How can a small protein grip a surface that is both greasy and charged? On the copper chaperone PCu(A)C, the site in question mixes leucines, prolines and methionines with arginines and an exposed stretch of strand backbone. A binder has to cover the nonpolar groups while leaving the polar ones with partners, whether its own atoms or water.

Target sequence: MKSAALPLLLAGLLLAGGAHANDAAHIRASHAWIRVLPGALPAGAYVTLENDGNQPVALRGASSSVYAEVMLHRSSREGGVSRMAMVDALNVPAHGKAELAPAGYHLMLMRPHAPVKPGDTVTLTLQFGDGSTLATDFVARPANAMDAGDDHATPAMDHDAMPHGH

Starting design, a 71-residue minibinder: EVLGATALDDVDAFLVREDGRDYAVAVKLETDEVVTELFDGNTARVTLSDGRTFTATRDPDDLTQLALREN

Folding the sequences together gives this model.
Amino acid sequence: MKSAALPLLLAGLLLAGGAHANDAAHIRASHAWIRVLPGALPAGAYVTLENDGNQPVALRGASSSVYAEVMLHRSSREGGVSRMAMVDALNVPAHGKAELAPAGYHLMLMRPHAPVKPGDTVTLTLQFGDGSTLATDFVARPANAMDAGDDHATPAMDHDAMPHGH
Amino acid sequence: EVLGATALDDVDAFLVREDGRDYAVAVKLETDEVVTELFDGNTARVTLSDGRTFTATRDPDDLTQLALREN
């Protein structure tokens, strides 16, 4: 009558701990935004994905009730020539992060069913390699919203930051 | 229908097919200026109101590939 059943339950839980892999459950999305352009031109969607799991997670794409088509793209720039290519996946490293940003990977959003304006919220359903999904709210921003990063085409290594006083 | 896209600096560009013709559509992000030019073969030349000119190049074997270069 003792605790014999408890040991079996605990053993079962331990064995199952490594068998359930829900990629989306390990992903946190932050800084999610959409850059909208005039008319029906495609929008770009950007987000930071953090993976707290022990395995890499692949982002394969997304879907939306607002946009008829969503594609994962990667930008590159070489010798002053920019290109963009559709890719099958973006890898989010175990215990790491990946950023979708204008100069790298992004989601291209095409054929909105209704106009999307700055300030609107659009839910994208992110799709991962195991078929799991994560619904994420993206805030639409105007065309001149850019990554606040350091897009320096030709860095000038001169100048005195000394007067800056830090 | 948008077949390809790219971006260079403050300009987004798209390859757009409409009524069986292919166009380069360039957008200056800070102003929302839109310039549309018909492709002549695999290139289209776009001039923005600020005087900058760009060459858009499509890949005839893969229309999803669009390249953009400032002239």
């Amino acid at each position: 009558m003792k605790s014999a059943a408890l040991p079996l339950l605990l053993a079962g839980l331990l064995l199952a701990g490594g068998a359930h892999a829900n990629d989306a459950a390990h992903i946190r999305a932050s800084h999610a935004w959409i850059r909208v352009l005039p008319g029906a031109l495609p929008a770009g969607a950007y987000v930071t994905l953090e993976n707290d799991g022990n395995q890499p997670v692949a982002l394969r794409g997304a879907s939306s009730s607002v946009y008829a088509e969503v594609m994962l793209h990667r930008s590159s720039r070489e010798g002053g020539v920019s290109r963009m290519a559709m890719v099958d996946a973006l890898n989010v490293p175990a215990h790491g992060k990946a950023e979708l940003a204008p100069a790298g990977y992004h989601l291209m959003l095409m054929r909105p069913h209704a106009p999307v304006k700055p300030g609107d919220t659009v839910t994208l359903t992110l799709q991962f390699g195991d078929g799991s999904t994560l619904a994420t709210d993206f805030v639409a921003r105007p065309a001149n919203a850019m990554d606040a990063g350091d897009d320096h085409a030709t860095p000038a290594m001169d100048h005195d930051a000394m007067p800056h006083g830090h | 229908e948008v077949l390809g896209a790219t971006a260079l600096d403050d300009v987004d560009a798209f390859l757009v097919r409409e009524d069986g013709r292919d166009y380069a559509v360039a957008v200056k992000l800070e102003t929302d200026e839109v310039v549309t030019e018909l492709f002549d073969g695999n290139t289209a030349r776009v001039t923005l109101s600020d005087g900058r000119t760009f060459t858009a190049t499509r890949d005839p074997d893969d229309l999803t590939q669009l390249a953009l270069r400032e002239n």

All structures and outcomes described here are computed with a structural model, so they are plausible predictions that no experiment has checked. Each variant is built on the running best, initially the starting design, and compared with it.

## Variant 1

What happens with T6V+L66I, two conservative replacements in the binder's first and seventh strands?

Result: Predicted binding is essentially unchanged, and neither replacement is kept. Binder Thr6 hydrogen bonds to target Ser82 and to the backbone of Ser82 and Arg83. Valine has a similar shape without the hydroxyl and simply rests against both residues, which may offset the lost bonds. Binder position 66 only grazes the target with either side chain.

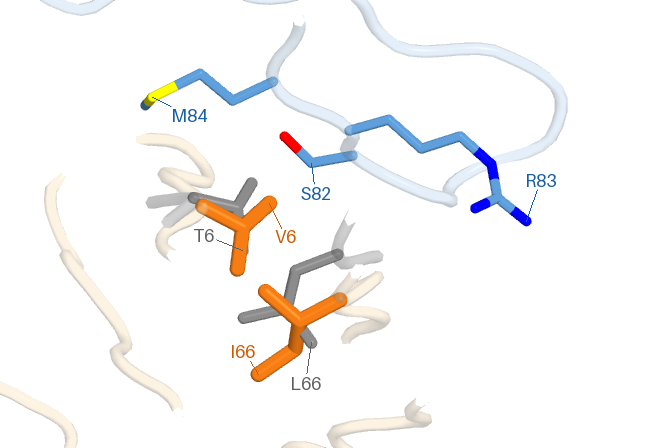
T6V+L66I beside target Ser82, Arg83 and Met84, with old side chains in gray, new ones in orange and target residues in blue. Here and below, any dashes link polar atoms that lie close in one sampled model; the text follows the consensus of the predictions, so the two can differ.

## Variant 2

How does V2S, near the start of the first strand, affect the design?

Result: Predicted binding is sharply reduced, so valine stays. Binder Val2 lies against target Pro42 and Met110, whereas the serine variant cannot be placed reliably on the target. A small hydroxyl side chain probably covers these nonpolar neighbors poorly.

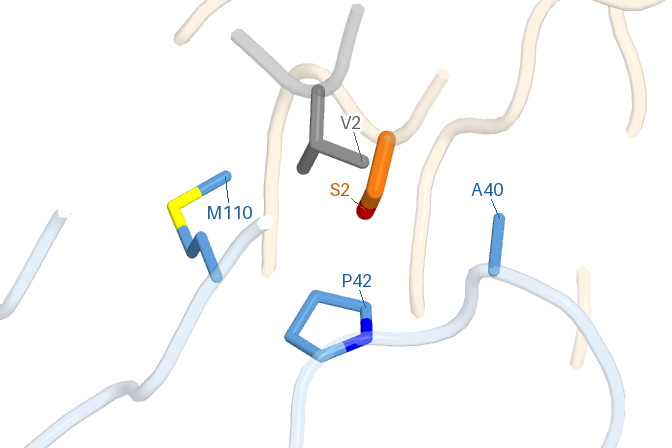
V2S with target Ala40, Pro42 and Met110.

## Variant 3

What if T6Y+F14T adds an aromatic ring to the first strand and removes one from the second?

Result: The variant comes out behind in the prediction and is dropped. In the running best, Thr6 hydrogen bonds to the target strand, and Phe14 covers target Leu37, Leu41 and Pro42. No dependable arrangement emerges for the variant. Tyrosine may crowd the strand, or threonine may be too small for the hydrophobic patch, but the two effects cannot be separated.

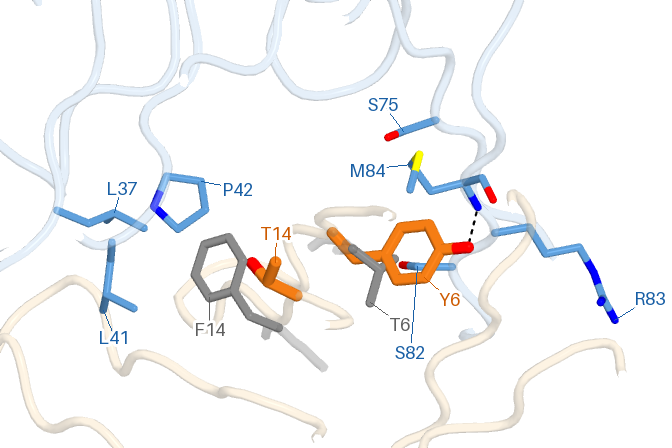
T6Y+F14T with target Leu37, Leu41, Pro42, Ser75, Ser82, Arg83 and Met84.

## Variant 4

What does E70Q do by removing a negative charge near the binder's C-terminus?

Result: Predicted binding stays about level, and glutamate is retained. Binder Glu70 only brushes target Gly80, and glutamine makes no lasting contact, so this charge seems to matter little.

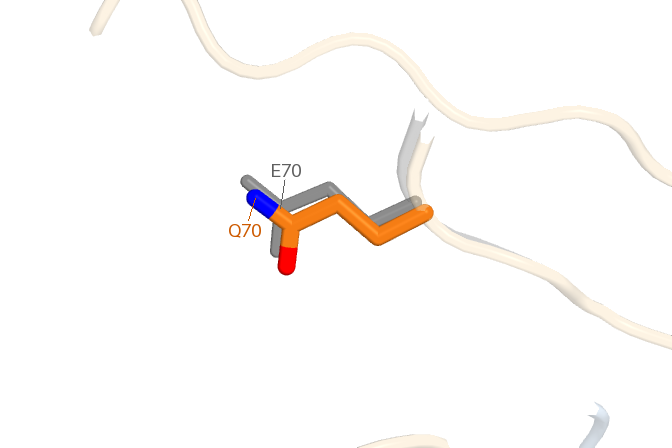
E70Q, with no target residue near enough to draw.

## Variant 5

How does the design respond to D9W+A67Y, which puts aromatics in a loop and the seventh strand?

Result: The modelled interface deteriorates greatly, and the pair is discarded. Binder Asp9 forms a salt bridge with target Arg77, while binder Ala67 sits against target Arg83. Tryptophan cannot supply that charge pairing, and tyrosine needs far more room than alanine. Either could explain why the model finds no convincing fit.

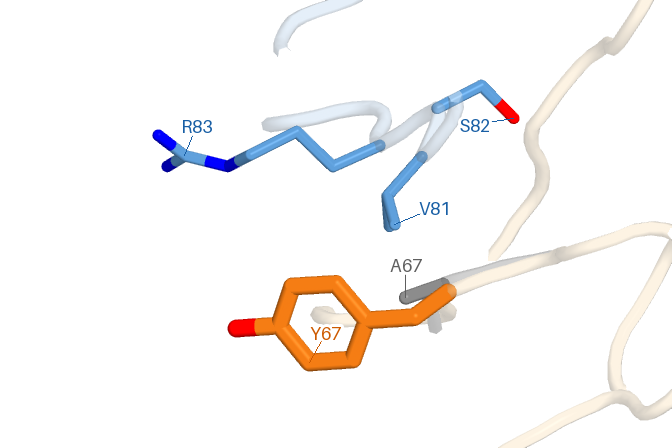
A67Y with target Val81, Ser82 and Arg83.

## Variant 6

What follows from D12N, which turns an acid in the second strand into an amide?

Result: Predicted binding is greatly improved, and this variant becomes the running best. Binder Asp12 makes a salt bridge with target Arg35 and touches target Leu37. Asparagine keeps only the leucine contact, so the contacts alone do not explain the gain. One possibility is that stripping water from a carboxylate beside a hydrophobic patch costs more than the salt bridge repays.

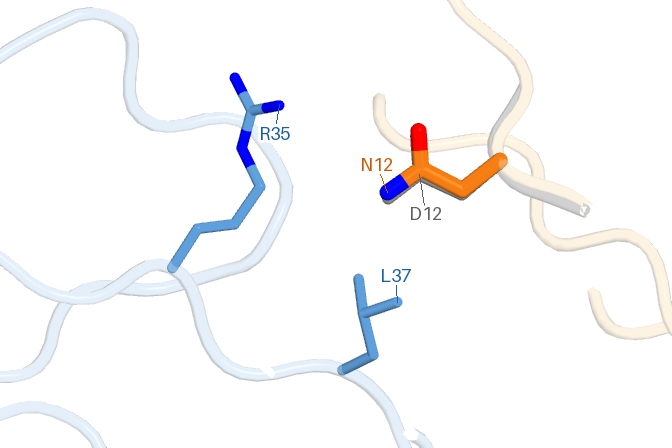
D12N with target Arg35 and Leu37.

## Variant 7

What if N12D+E30A restores that aspartate while removing an acid from a loop?

Result: The pair is predicted to impair binding, so Asn12 and Glu30 stay in the binder. The salt bridge to target Arg35 returns, while binder position 30 only skims target Asn144 before and after. This agrees with a preference for asparagine at position 12, although E30A may also have an effect.

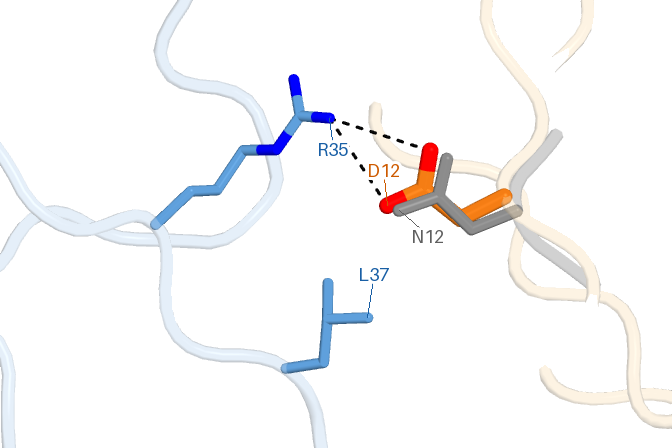
N12D with target Arg35 and Leu37.

## Variant 8

How does F14M, an exchange of one hydrophobic side chain for another, fare?

Result: The variant is predicted to bind far worse and is set aside. Binder Phe14 spans target Leu37, Leu41 and Pro42, but with methionine the binder's placement becomes uncertain. Being nonpolar appears insufficient here: a broad, rigid ring probably covers the patch better than a thin, flexible chain.

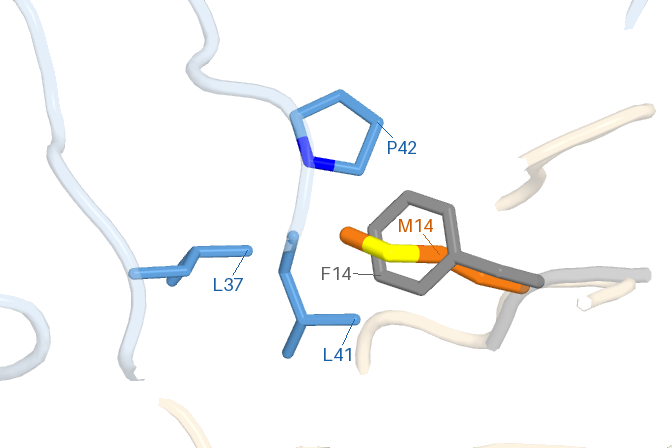
F14M with target Leu37, Leu41 and Pro42.

## Variant 9

What comes of E18R+D22F, which replaces acids in the second and third strands?

Result: This variant comes out ahead in the prediction, and both replacements join the running best. Neither position is in steady contact with the target, before or after, so no direct interaction accounts for the gain. The pair might ease charge repulsion within this acidic binder or favor its strands, where aspartate is generally a poor fit.

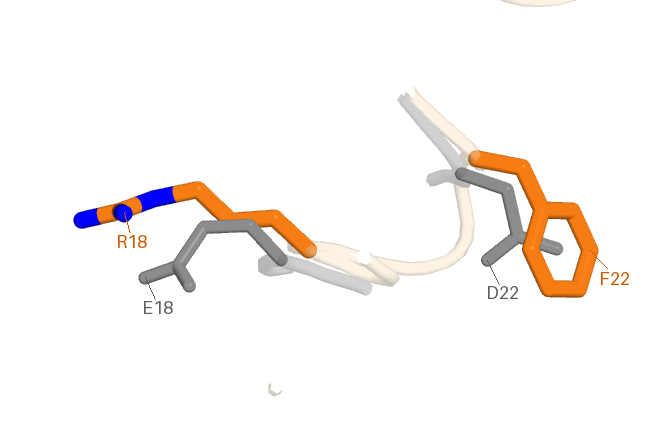
E18R+D22F, with no target residue close enough to show.

## Variant 10

How does T6V+L66I behave on the updated running best?

Result: Once more, predicted binding is about the same, and the pair is not adopted. Binder Val6 trades threonine's hydrogen bonds for simple contact with target Ser82 and Arg83, while binder Ile66 remains peripheral. The similar outcome on both backgrounds suggests that shape may count for as much as the hydroxyl at position 6.

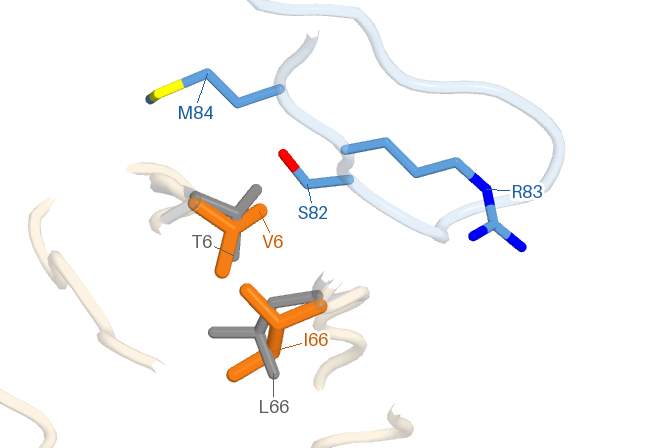
T6V+L66I with target Ser82, Arg83 and Met84.

## Variant 11

What is the effect of D32S+L68M, in the fourth and seventh strands?

Result: The modelled interface improves, and both replacements are carried forward. Binder Met68 keeps the backbone-to-backbone hydrogen bond that leucine makes with target Ser82 and adds another from its backbone to that serine. Binder Asp32 leans on target Pro38, whereas Ser32 only grazes target Pro38 and Ala143. The benefit could come from better strand pairing, from removing a charge beside a nonpolar loop, or from both.

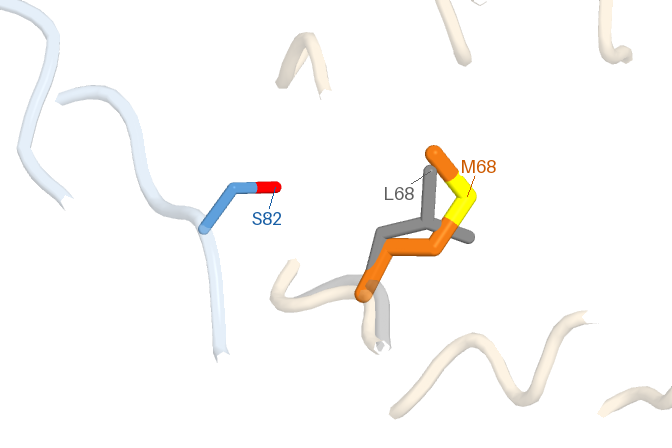
L68M with target Ser82.

## Variant 12

What happens when S32W+A67L enlarges two small side chains?

Result: Predicted binding is strongly reduced, and the running best stands. Binder Trp32 settles against target Pro142 and Ala143, and binder Leu67 reaches target Val81 as well as Arg83. These added contacts do not explain the loss, though the bulk may keep the rest of the binder from seating well.

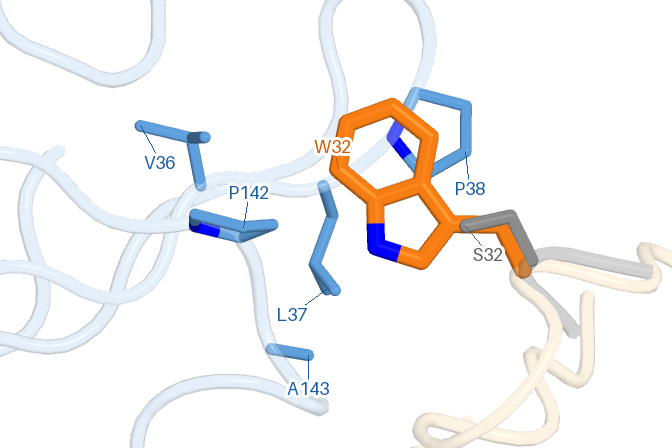
S32W with target Val36, Leu37, Pro38, Pro142 and Ala143.

## Variant 13

What about A5V+M68I, which brings beta-branched side chains into the first and seventh strands?

Result: This design is predicted to bind worse and is not kept. Binder Val5 adds target Met84 to alanine's contact with Met108, and binder Asn12 regains a contact with target Leu37 that the running best has lost. However, binder Ile68 retains only the backbone-to-backbone bond with target Ser82, and binder Thr6 also loses a bond to that serine. Branching near the backbone may disturb the fit along the target strand.

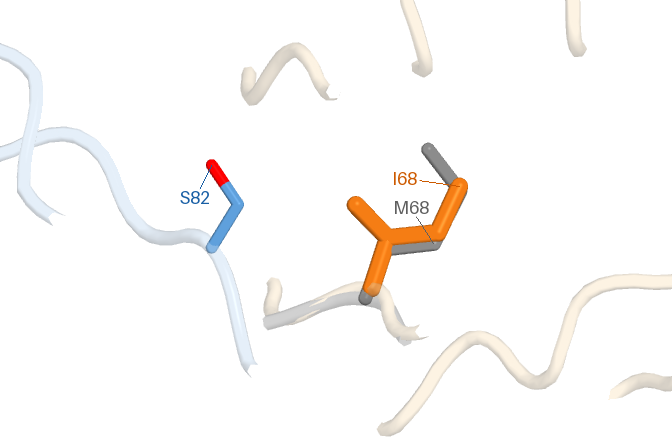
M68I with target Ser82.

## Variant 14

What if A5F+F14L moves a phenyl ring from the second strand to the first?

Result: The variant falls far behind in the prediction and is rejected. Binder Phe5 touches target His106 as well as Met108, but binder Leu14 reaches only target Pro42, giving up Leu37 and Leu41. Binder Thr6 and Leu66 gain contacts with target Met84, while binder Val2 loses target Met110 and the hydrogen bonding to target Ser82 thins. Such scattered changes suggest that the whole binder shifts.

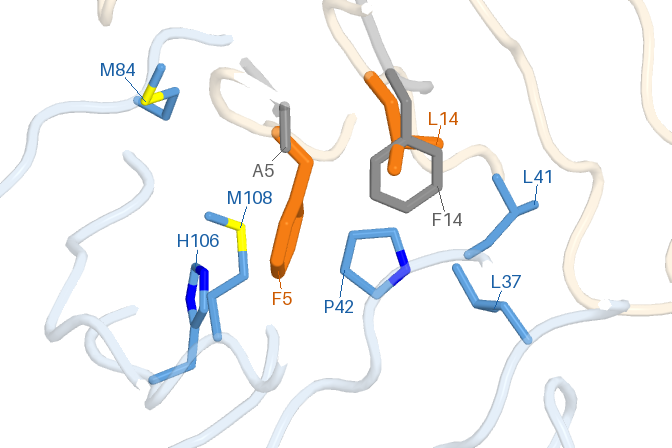
A5F+F14L with target Leu37, Leu41, Pro42, Met84, His106 and Met108.

## Variant 15

How does L29Q, which makes a loop residue polar, change the prediction?

Result: It is predicted to impair binding severely, so leucine remains. Binder Leu29 lies against target Arg35 and Ala143 and forms a backbone-to-backbone hydrogen bond with target Asn144. Glutamine keeps only the Ala143 contact, and renewed contact between binder Asn12 and target Leu37 does not compensate. Leucine probably holds the loop where the backbones can pair.

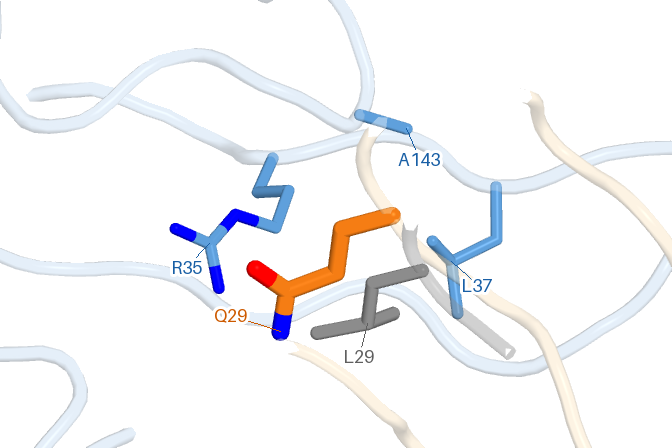
L29Q with target Arg35, Leu37 and Ala143.

## Variant 16

What does A5S+V27A do by adding a hydroxyl in the first strand and shortening a side chain in the third?

Result: The modelled interface deteriorates badly, and neither replacement is retained. In the running best, Ala5 touches target Met108 and Val27 touches target Leu37. The variant yields no trustworthy complex. Both replacements plausibly weaken nonpolar packing, but their separate shares are unknown.

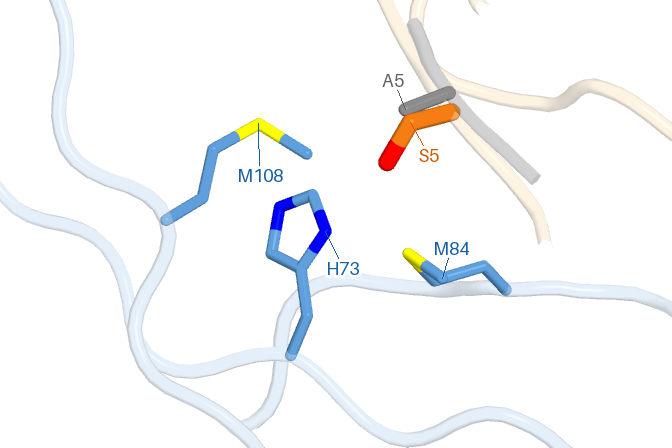
A5S with target His73, Met84 and Met108.

## Variant 17

How does A7I+F14R, with more bulk in the first strand and a positive charge in the second, compare?

Result: Predicted binding is much reduced, leaving the running best in place. Binder Ile7 preserves alanine's backbone hydrogen bond to target Ser82. Binder Arg14 still touches target Leu41 and Pro42, and even hydrogen bonds to the proline's backbone, but it loses Leu37. Binder Val2 also loses target Met110. A charge on the hydrophobic patch is a likely cause, though A7I may contribute.

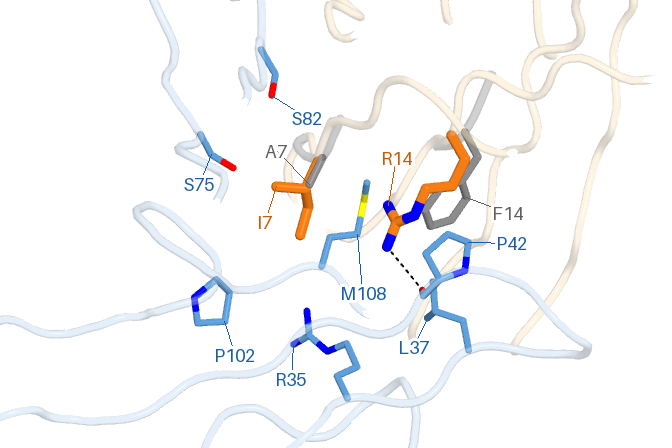
A7I+F14R with target Arg35, Leu37, Pro42, Ser75, Ser82, Pro102 and Met108.

## The final design

Which design is best overall? It is variant 11, which carries D12N+E18R+D22F+D32S+L68M. It is predicted to bind far better than the starting design, and its interface is modelled with confidence.

Final sequence: EVLGATALDDVNAFLVRRDGRFYAVAVKLETSEVVTELFDGNTARVTLSDGRTFTATRDPDDLTQLAMREN

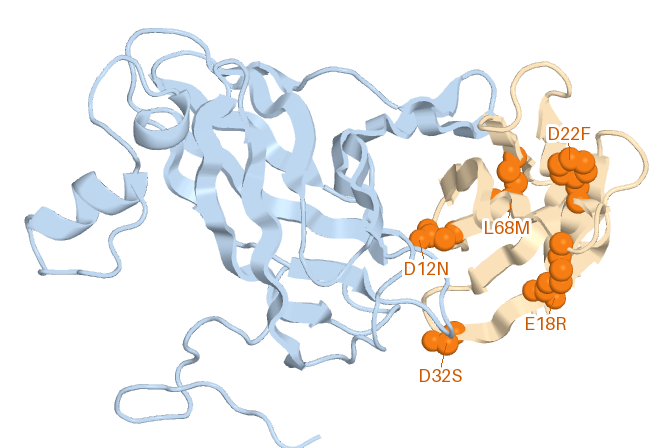
The whole final complex, with the target in pale blue, the binder in pale orange and side chains that differ from the start as orange spheres.

## What does this target want from a binder?

The predictions favor closely fitted nonpolar cover. Binder Phe14 spans target Leu37, Leu41 and Pro42, with binder Val25, Val27 and Val34 along the same loop. Binder Val2 meets target Pro42 and Met110, and binder Leu29 meets target Arg35 and Ala143. Single replacements give the clearest support for an aromatic ring at position 14 and aliphatic side chains at positions 2 and 29.

Along the target strand, the favored design hydrogen bonds to Ser82 through binder Thr6, Ala7 and Met68, although valine is tolerated at position 6 alongside L66I. It also pairs binder Asp9 with target Arg77. At binder position 12, by contrast, the predictions prefer neutral asparagine even at the cost of a salt bridge.

They argue against making the hydrophobic anchors polar and, on the weaker evidence of paired replacements, against extra bulk at binder positions 5, 32 and 67, where the favored side chains are small.